Side-chain swaps in an antibody against a bacterial Toprim domain-containing protein

Target: MDGERIVIVEGITDKRKIKKILAEDIEIICTHGTLGIERMEELILDYNLDERRVYILVDEDDSGYKLRKQLTAELPHAVHIYIDKAFREVAATPEPELARALLNRHFKVKSIYLI

Starting antibody Fv, heavy chain (HC) and light chain (LC), each numbered sequentially: VH: EVQLVQSGAEVKKPGASVKVSCKASGYSITDYDMYWVRQAPGQGLEWIGEIKPAEGKTNFNEKFKSRATLTVDTSTSTAYLELSSLRSEDTAVYYCARSRTFSYWGQGTLVTVSS VL: DIQMTQSPSSLSASVGDRVTITCKASQNIRFRVAWFQQKPGKAPKGLIRSSSILMSGVPSRFSGSGSGTDFTLTISSLQPEDFATYYCQQYRYLPFTFGQGTKVEIK

The predicted pose of the binder on its target:
Amino acid sequence: MDGERIVIVEGITDKRKIKKILAEDIEIICTHGTLGIERMEELILDYNLDERRVYILVDEDDSGYKLRKQLTAELPHAVHIYIDKAFREVAATPEPELARALLNRHFKVKSIYLI
Amino acid sequence: EVQLVQSGAEVKKPGASVKVSCKASGYSITDYDMYWVRQAPGQGLEWIGEIKPAEGKTNFNEKFKSRATLTVDTSTSTAYLELSSLRSEDTAVYYCARSRTFSYWGQGTLVTVSS
Amino acid sequence: DIQMTQSPSSLSASVGDRVTITCKASQNIRFRVAWFQQKPGKAPKGLIRSSSILMSGVPSRFSGSGSGTDFTLTISSLQPEDFATYYCQQYRYLPFTFGQGTKVEIK
Repeated sequence: MDGERIVIVEGITDKRKIKKILAEDIEIICTHGTLGIERMEELILDYNLDERRVYILVDEDDSGYKLRKQLTAELPHAVHIYIDKAFREVAATPEPELARALLNRHFKVKSIYLI
Repeated sequence: EVQLVQSGAEVKKPGASVKVSCKASGYSITDYDMYWVRQAPGQGLEWIGEIKPAEGKTNFNEKFKSRATLTVDTSTSTAYLELSSLRSEDTAVYYCARSRTFSYWGQGTLVTVSS
Repeated sequence: DIQMTQSPSSLSASVGDRVTITCKASQNIRFRVAWFQQKPGKAPKGLIRSSSILMSGVPSRFSGSGSGTDFTLTISSLQPEDFATYYCQQYRYLPFTFGQGTKVEIK
């Protein structure tokens, strides 16, 4: 497992979809929505987020915008991954589109999703 | 091993500009934010600003915002600080550092501003 | 801007002494404090991050504590190589700011 990179997503369906597309073992954590200050601190400390290469991949809807803003404030070093707003949700984004977004951030993706 | 190697000392006249380089090795310069700090002789440390090479975004201490420029050349793995309209109080050792916890530091570059 | 105020400004100590340096933030910065050691003519060296986490390669005689506004760096048994200037730094809010430094001198 790559101990340096970590991806933050909103929910378990997002995590499962990304794990399916990736051709490498990347740690992915779910926030399950927006976070209170204590939950945010636990996340940062438990996963060593101040020292890691953090990627934020969340929905392009109201809850996703709120979560991205919250995470940006606490993890200003994080790298943002965006889906096409037309799909709104990570889970609803076609696998080739999501694979391309991950590839653009230098993740290894399964070749079956690059068509 | 992570190393940050800075350019050599500079002597400048008031009103001139200086460009300090910071060559990164042991990692991809696009993977981590780069920070700039200075220390006047016999004084403490002062944060100048940061650059997020993955997004090309910069943030500055308001004190330097109008005179400082931060760039990264990914082809040479080199970050740059340019400071314009130099004054005698800009005489300092300028450091680059990686990560928001400043876990790796360059060796420093002395810039002397005198008439 | 968040002001970081260190105490004392300087101190004299002997090898083997326990040394305590404090840092007070002008507002709540939770755990986002780092501590640095600097020797004359050298770049700063990281000691502590996240208030209490030892950085890589730092001897276990260094420790940090505190949360909120009040933070402490402790050297449990001072060694000859520990005579230096120490800085705290907050990284909760931009601009990141440093304490004014504490010079630890040989007695």

The structures and outcomes described here are computed predictions, judged at the binding interface, rather than measurements.

Problem 1. HC A54 in CDR-H2 grazes target V79, and LC Y91 in CDR-L3 grazes target D50. What follows from swapping A to G at HC position 54 and Y to R at LC position 91?

Solution. The mutant is strongly disfavored by the calculation and has no reliable placement on the target. Glycine may loosen its loop, or arginine may fit poorly where the ring sat, but the effects cannot be separated. The starting design remains the parent.

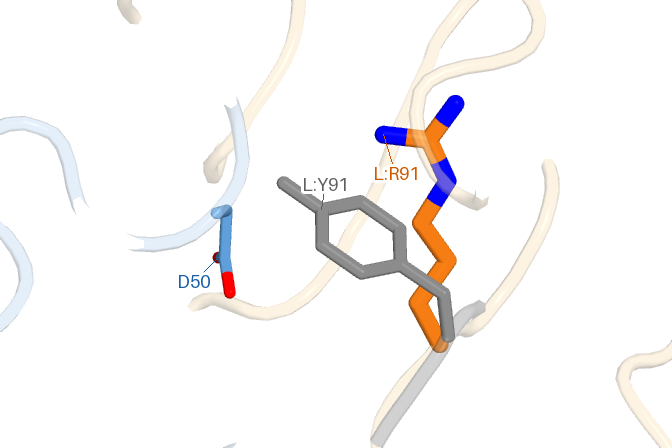
LC Y91R near target D50, overlaid on the parent's pose, with the old side chain gray, the new one orange and target residues blue. Dashes in these pictures mark polar contacts in a single prediction; the text counts only contacts that most of the models share.

Problem 2. HC D33 in CDR-H1 rests against target H77, and LC R30 in CDR-L1 forms a salt bridge with target E41. How does a mutant fare with D to Y at HC position 33 and R to V at LC position 30?

Solution. It underperforms in silico and is dropped. The antibody sits differently, with HC Y33 against target E42 and hydrogen-bonded to target D46, while LC V30 has no lasting contact. Either the added bulk or the lost charge pair could unsettle the original pose.

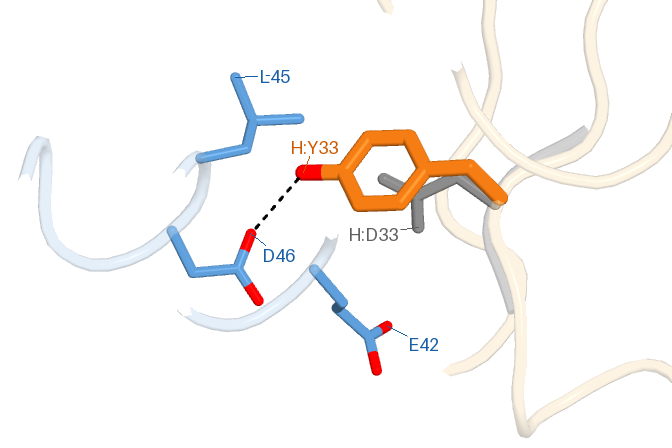
HC D33Y with target E42, L45 and D46, the parent overlaid on the mutant's pose.

Problem 3. LC F31 in CDR-L1 lies against the target's helical residues E41, I44 and L45. What does F to G at LC position 31 do?

Solution. This swap is predicted to weaken binding greatly, and no dependable pose emerges. The ring probably anchors the loop by covering a hydrophobic patch, which glycine cannot do. The parent stays.

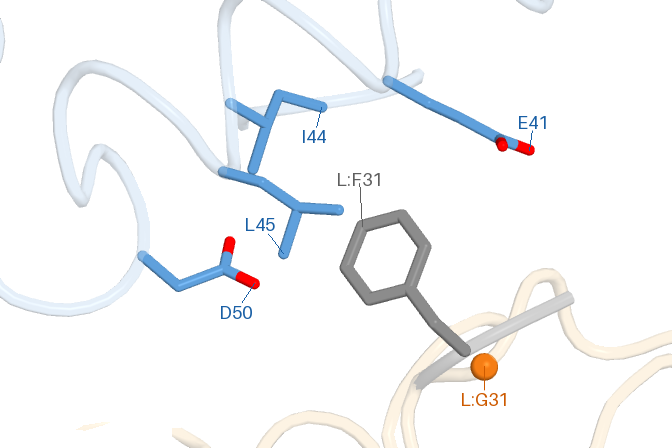
LC F31G with target E41, I44, L45 and D50, overlaid on the parent's pose.

Problem 4. HC A54 makes only glancing contact with target V79. What is the effect of A to E at HC position 54?

Solution. The modelled interaction gets stronger, and this mutant becomes the parent. HC E54 forms a salt bridge with target R105, a positive charge that alanine can neither reach nor complement. That likely outweighs LC R32 losing its close packing with target D50.

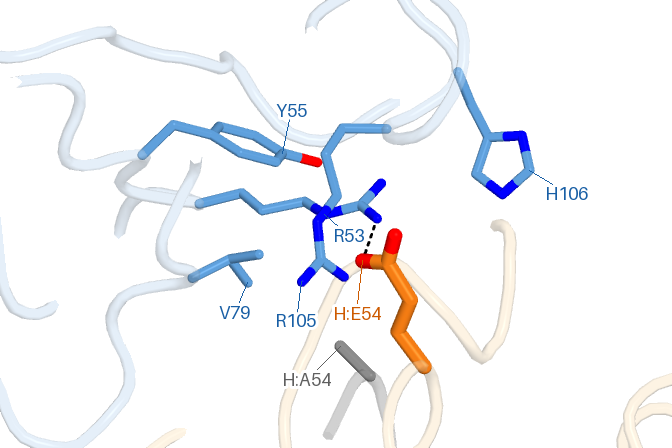
HC A54E with target R53, Y55, V79, R105 and H106.

Problem 5. HC D31 in CDR-H1 brushes target G3 and R53, while LC Y91 now rests on target D50. How do D to E at HC position 31 and Y to F at LC position 91 compare with the parent?

Solution. The calculation finds them about level, so neither swap is kept. HC E31 makes a backbone hydrogen bond to target R53, and LC F91 still meets target D50, suggesting that the tyrosine hydroxyl is dispensable. LC R32 regains its packing with target D50, but HC E55 loses a salt bridge to target R105, so the changes may cancel.

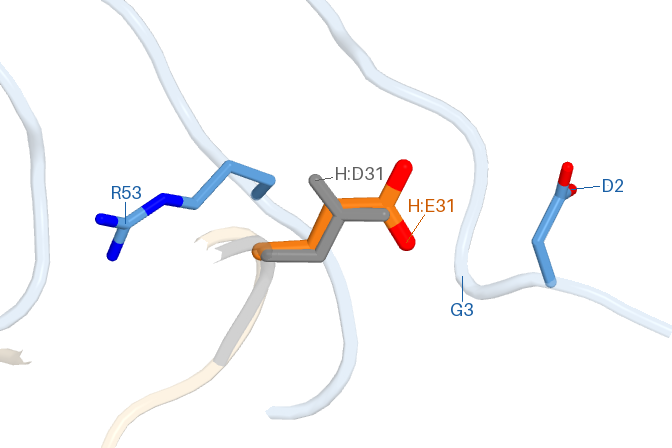
HC D31E with target D2, G3 and R53.

Problem 6. LC R32 in CDR-L1 forms salt bridges with target D50 and E74 and hydrogen-bonds to the latter's backbone. What happens with R to T at LC position 32?

Solution. The mutant underperforms badly in silico and is set aside. Threonine, short and neutral, keeps no stable hold on the target. HC R100 and LC R30 pick up contacts with target E74, but apparently cannot replace an arginine spanning these acids. The bridge from HC E55 to target R105 also goes.

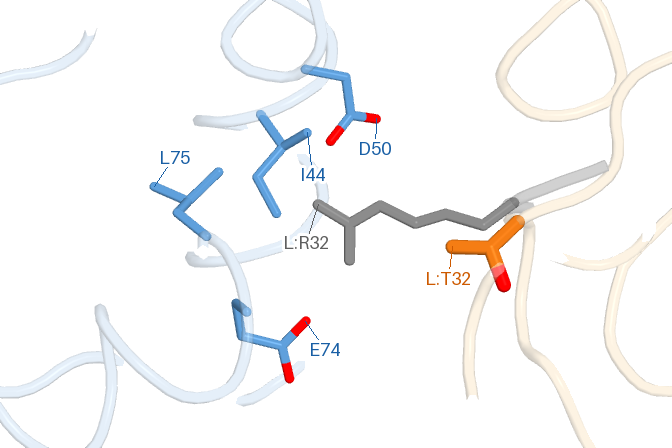
LC R32T with target I44, D50, E74 and L75.

Problem 7. HC T30 in CDR-H1 skims target R53. In CDR-L3, LC R92 pairs with target E74, and LC L94 has no persistent contact. What comes of T to I at HC position 30, R to Q at LC position 92 and L to Y at LC position 94?

Solution. The combination is predicted to strengthen binding and becomes the parent. HC I30 settles against target H106, and LC Y94 against target P76. LC Q92 gives up the salt bridge, but LC R30 now pairs with target E74. Added nonpolar contact with that acid still satisfied is a plausible explanation, though no single swap can be credited.

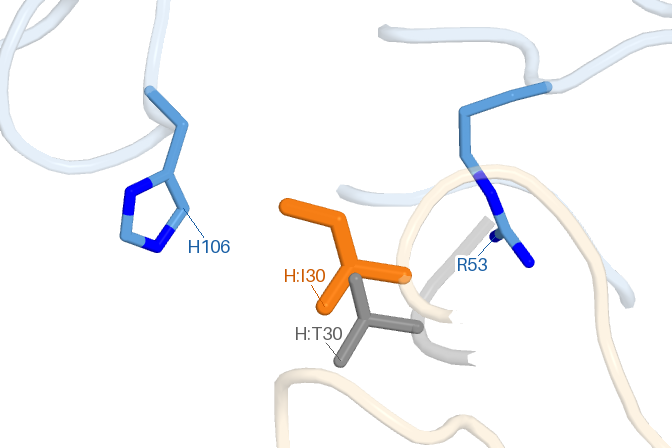
HC T30I with target R53 and H106.

Problem 8. HC R100 in CDR-H3 lies along target D50, P76 and H77, with a salt bridge to the aspartate and a hydrogen bond to the histidine. LC S51 in CDR-L2 has no regular partner. How does the design respond to R to F at HC position 100 and S to A at LC position 51?

Solution. The modelled interaction gets weaker, so the parent stands. HC F100 touches the same residues without the polar bonds, and LC A51 stays free of the target. HC I30 also loses target H106, and HC D33 its bridge to target R53. The missing arginine is the likelier cause, though it is not isolated here.

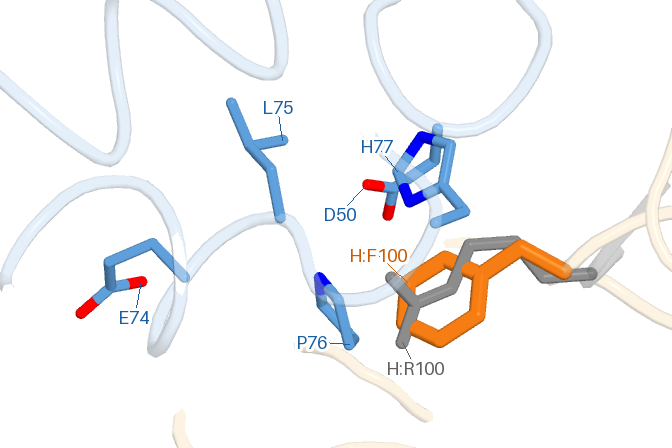
HC R100F with target D50, E74, L75, P76 and H77.

Problem 9. Neither HC M34 in CDR-H1 nor LC F96 in CDR-L3 consistently touches the target. What results from M to I at HC position 34 and F to W at LC position 96?

Solution. This mutant outperforms the parent in silico and replaces it. LC W96 reaches target P76, while HC I34 remains out of contact. HC R100 trades its packing with target D50 and H77 for a hydrogen bond to the backbone of target E74. Aromatic rings sit well against proline, so the larger ring may help, but an indirect effect of the isoleucine is also possible.

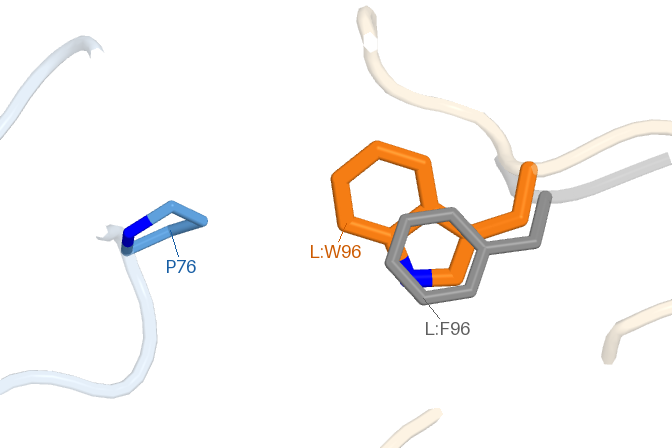
LC F96W with target P76.

Problem 10. HC E55 in CDR-H2 lies against target R105 in a salt bridge. HC R100 now bridges to target D50, bonds to the backbone of target E74 and touches target P76. What do E to D at HC position 55 and R to F at HC position 100 bring?

Solution. They are heavily disfavored by the calculation and are not kept. The shorter HC D55 only grazes target R105, and HC F100 rests on target D50 and H77 without polar bonds. Each swap removes a salt bridge, so both may contribute.

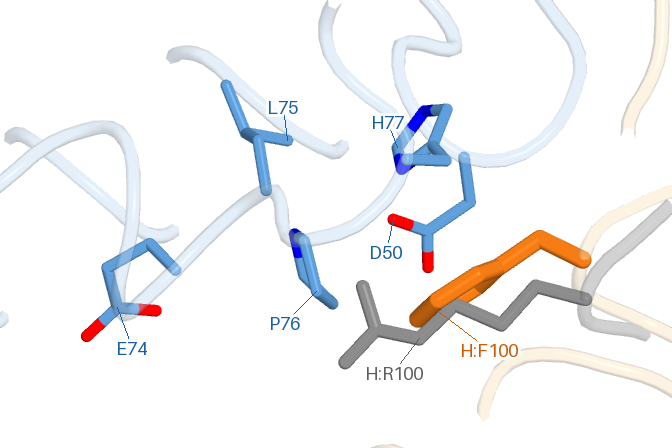
HC R100F with target D50, E74, L75, P76 and H77.

Problem 11. HC S28 in CDR-H1 makes no lasting contact, while HC R100 engages target D50, E74 and P76. What about S to T at HC position 28 with R to F at HC position 100?

Solution. Predicted binding weakens sharply, leaving the parent in place. HC T28 finds no partner, and HC F100 meets target D50 and H77. A new salt bridge from HC R98 to target D2 does not appear to make up for the arginine's lost bonds.

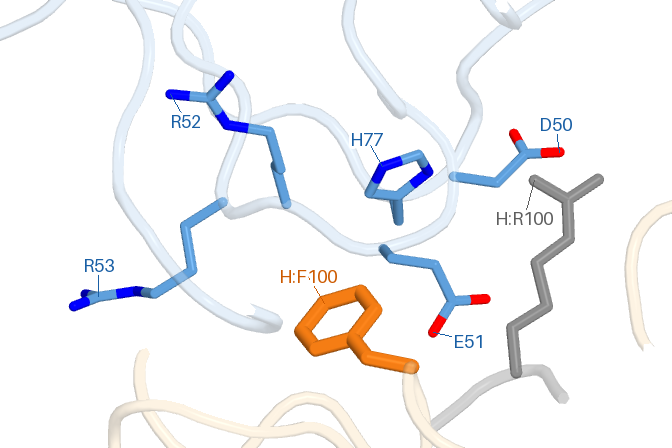
HC R100F with target D50, E51, R52, R53 and H77, the parent overlaid on the mutant's pose.

Problem 12. With HC R100 contacting target D50, E74 and P76, what does R to F at HC position 100 do alone?

Solution. The modelled interaction gets much weaker, and the swap is rejected. The ring again lies on target D50 and H77, and HC K52 loses target V79. This swap is therefore enough for a large penalty, probably because phenylalanine can neither balance an acid nor donate a side-chain hydrogen bond to a backbone carbonyl.

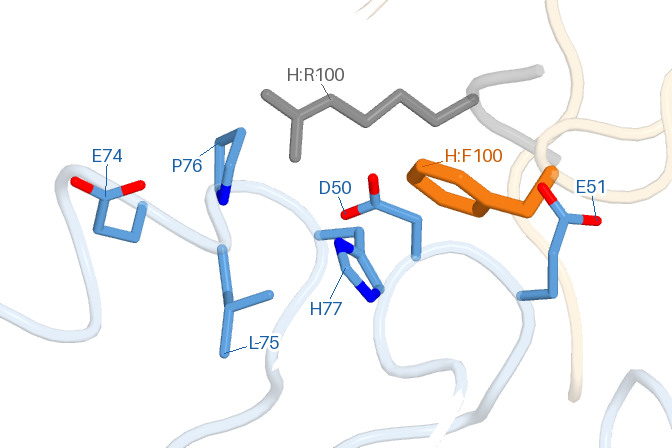
HC R100F with target D50, E51, E74, L75, P76 and H77.

Problem 13. Starting from the same arginine and its contacts with target D50, E74 and P76, how does R to P at HC position 100 fare?

Solution. It underperforms by a wide margin in silico and is discarded. HC P100 touches target E51 instead. HC D31 takes over the bridge to target R53 from HC D33, and HC I30 loses its contacts. Like phenylalanine, proline lacks the charge and hydrogen-bond donors this site seems to need, and it may also distort the loop.

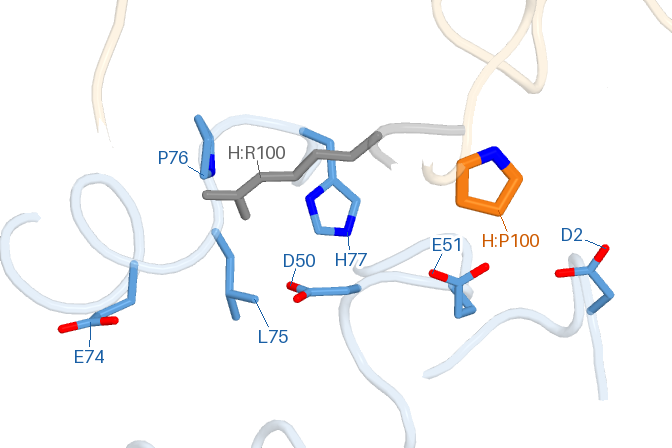
HC R100P with target D2, D50, E51, E74, L75, P76 and H77.

Problem 14. LC S52 in CDR-L2 has no stable target partner, and HC R100 holds target D50, E74 and P76. What follows from S to N at LC position 52 plus R to F at HC position 100?

Solution. The calculation strongly disfavors the pair, and the parent is retained. LC N52 stays unengaged. HC F100 covers target D50, P76 and H77, and framework residue LC R49 gains a salt bridge to target E51, but these seem poor substitutes for the arginine's bonds.

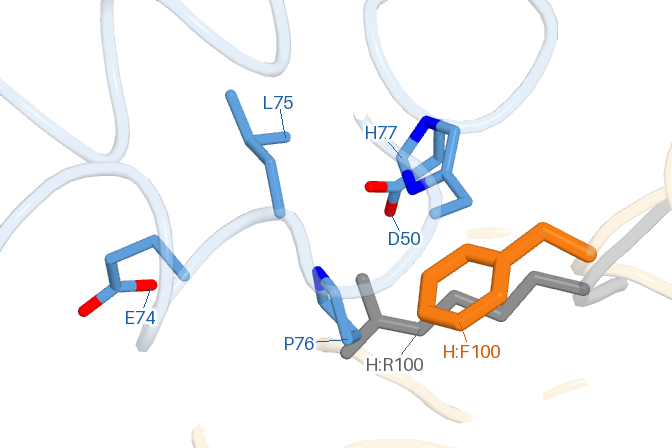
HC R100F with target D50, E74, L75, P76 and H77.

Problem 15. HC E55 pairs with target R105, HC R100 engages target D50, E74 and P76, and LC S52 is unengaged. What is the result of E to D at HC position 55, R to F at HC position 100 and N replacing S at LC position 52?

Solution. The mutant is predicted to bind more weakly and is dropped. HC D55 just brushes target R105, HC F100 meets target D50 and H77, and LC N52 finds no partner. HC K52 gains a hydrogen bond to the backbone of target A78, while LC W96 loses target P76. The contacts do not explain why the penalty is milder than for the phenylalanine alone.

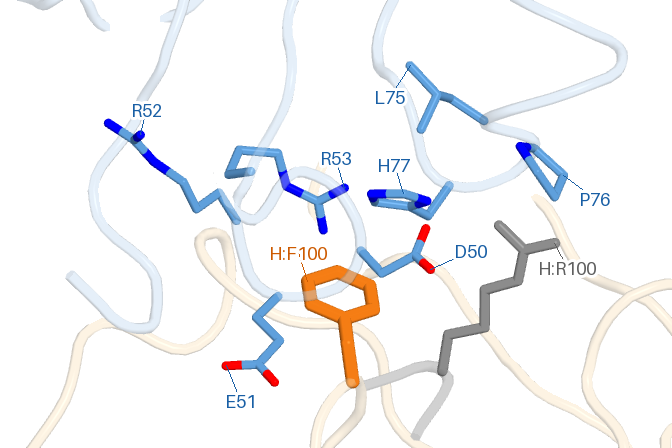
HC R100F with target D50, E51, R52, R53, L75, P76 and H77.

Problem 16. HC G56 in CDR-H2 has no regular contact, while HC R100 meets target D50, E74 and P76. How do G to D at HC position 56 and R to F at HC position 100 perform?

Solution. The modelled interaction gets weaker, so neither is carried forward. HC F100 lies over target D50, P76 and H77, and the bridge to target R53 passes from HC D33 to HC D31. The loss is smaller than with the phenylalanine alone, but HC D56 makes no steady contact that would account for it.

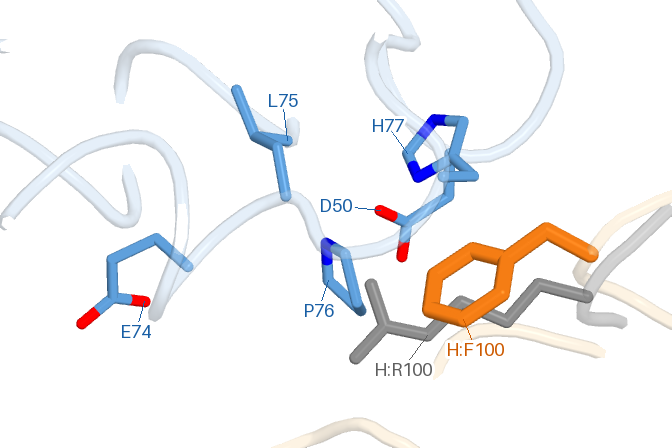
HC R100F with target D50, E74, L75, P76 and H77.

Problem 17. LC M55 in CDR-L2 has no persistent contact with the target. What does M to Y at LC position 55 change?

Solution. Predicted binding is essentially unchanged, and the parent stays. LC Y55 grazes target E51, and LC R49 gains a salt bridge to that residue. The position seems peripheral, though the contacts leave it unclear why the added bridge brings no gain.

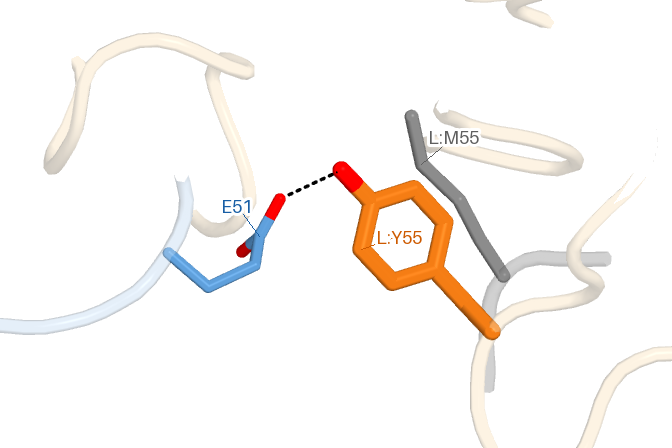
LC M55Y with target E51.

The best design is the mutant from Problem 9, which far outperforms the starting antibody in silico and has a confidently predicted interface. It carries HC T30I, M34I and A54E, and LC R92Q, L94Y and F96W.

Final sequence: VH: EVQLVQSGAEVKKPGASVKVSCKASGYSIIDYDIYWVRQAPGQGLEWIGEIKPEEGKTNFNEKFKSRATLTVDTSTSTAYLELSSLRSEDTAVYYCARSRTFSYWGQGTLVTVSS VL: DIQMTQSPSSLSASVGDRVTITCKASQNIRFRVAWFQQKPGKAPKGLIRSSSILMSGVPSRFSGSGSGTDFTLTISSLQPEDFATYYCQQYQYYPWTFGQGTKVEIK

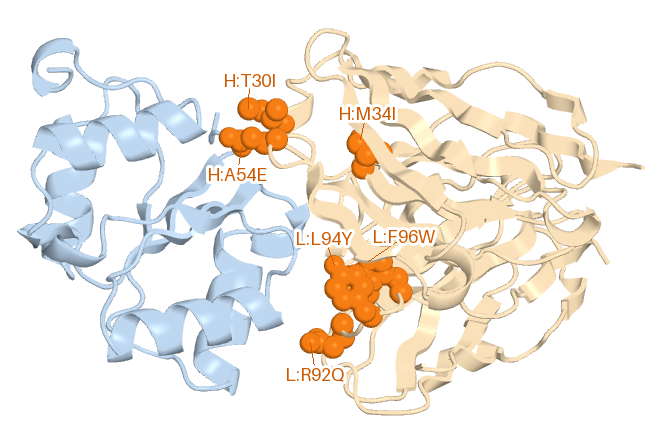
The final complex, with the target pale blue, the antibody pale orange and side chains that differ from the start as orange spheres.

Against this target, the predictions favor long, positively charged side chains at LC 32 and HC 100, where arginines pair with target D50 and bond to the backbone of target E74. LC R30 adds salt bridges to target E41 and E74, while HC S99, HC T101 and LC R49 surround target E51. Basic parts of the target call for acids, with glutamates at HC 54 and 55 reaching target R105 and HC D33 pairing with target R53.

The predictions also favor nonpolar cover, most clearly LC F31 over target I44 and L45. LC Y94 and W96 against target P76, and HC I30 against target H106, belong to favored combinations, although their separate contributions are unknown.

The swaps to avoid, by the calculation, are glycine at LC 31, threonine at LC 32, and phenylalanine or proline at HC 100. Keeping contact with the target appears insufficient if the swap gives up the charge and hydrogen bonds that suit the site.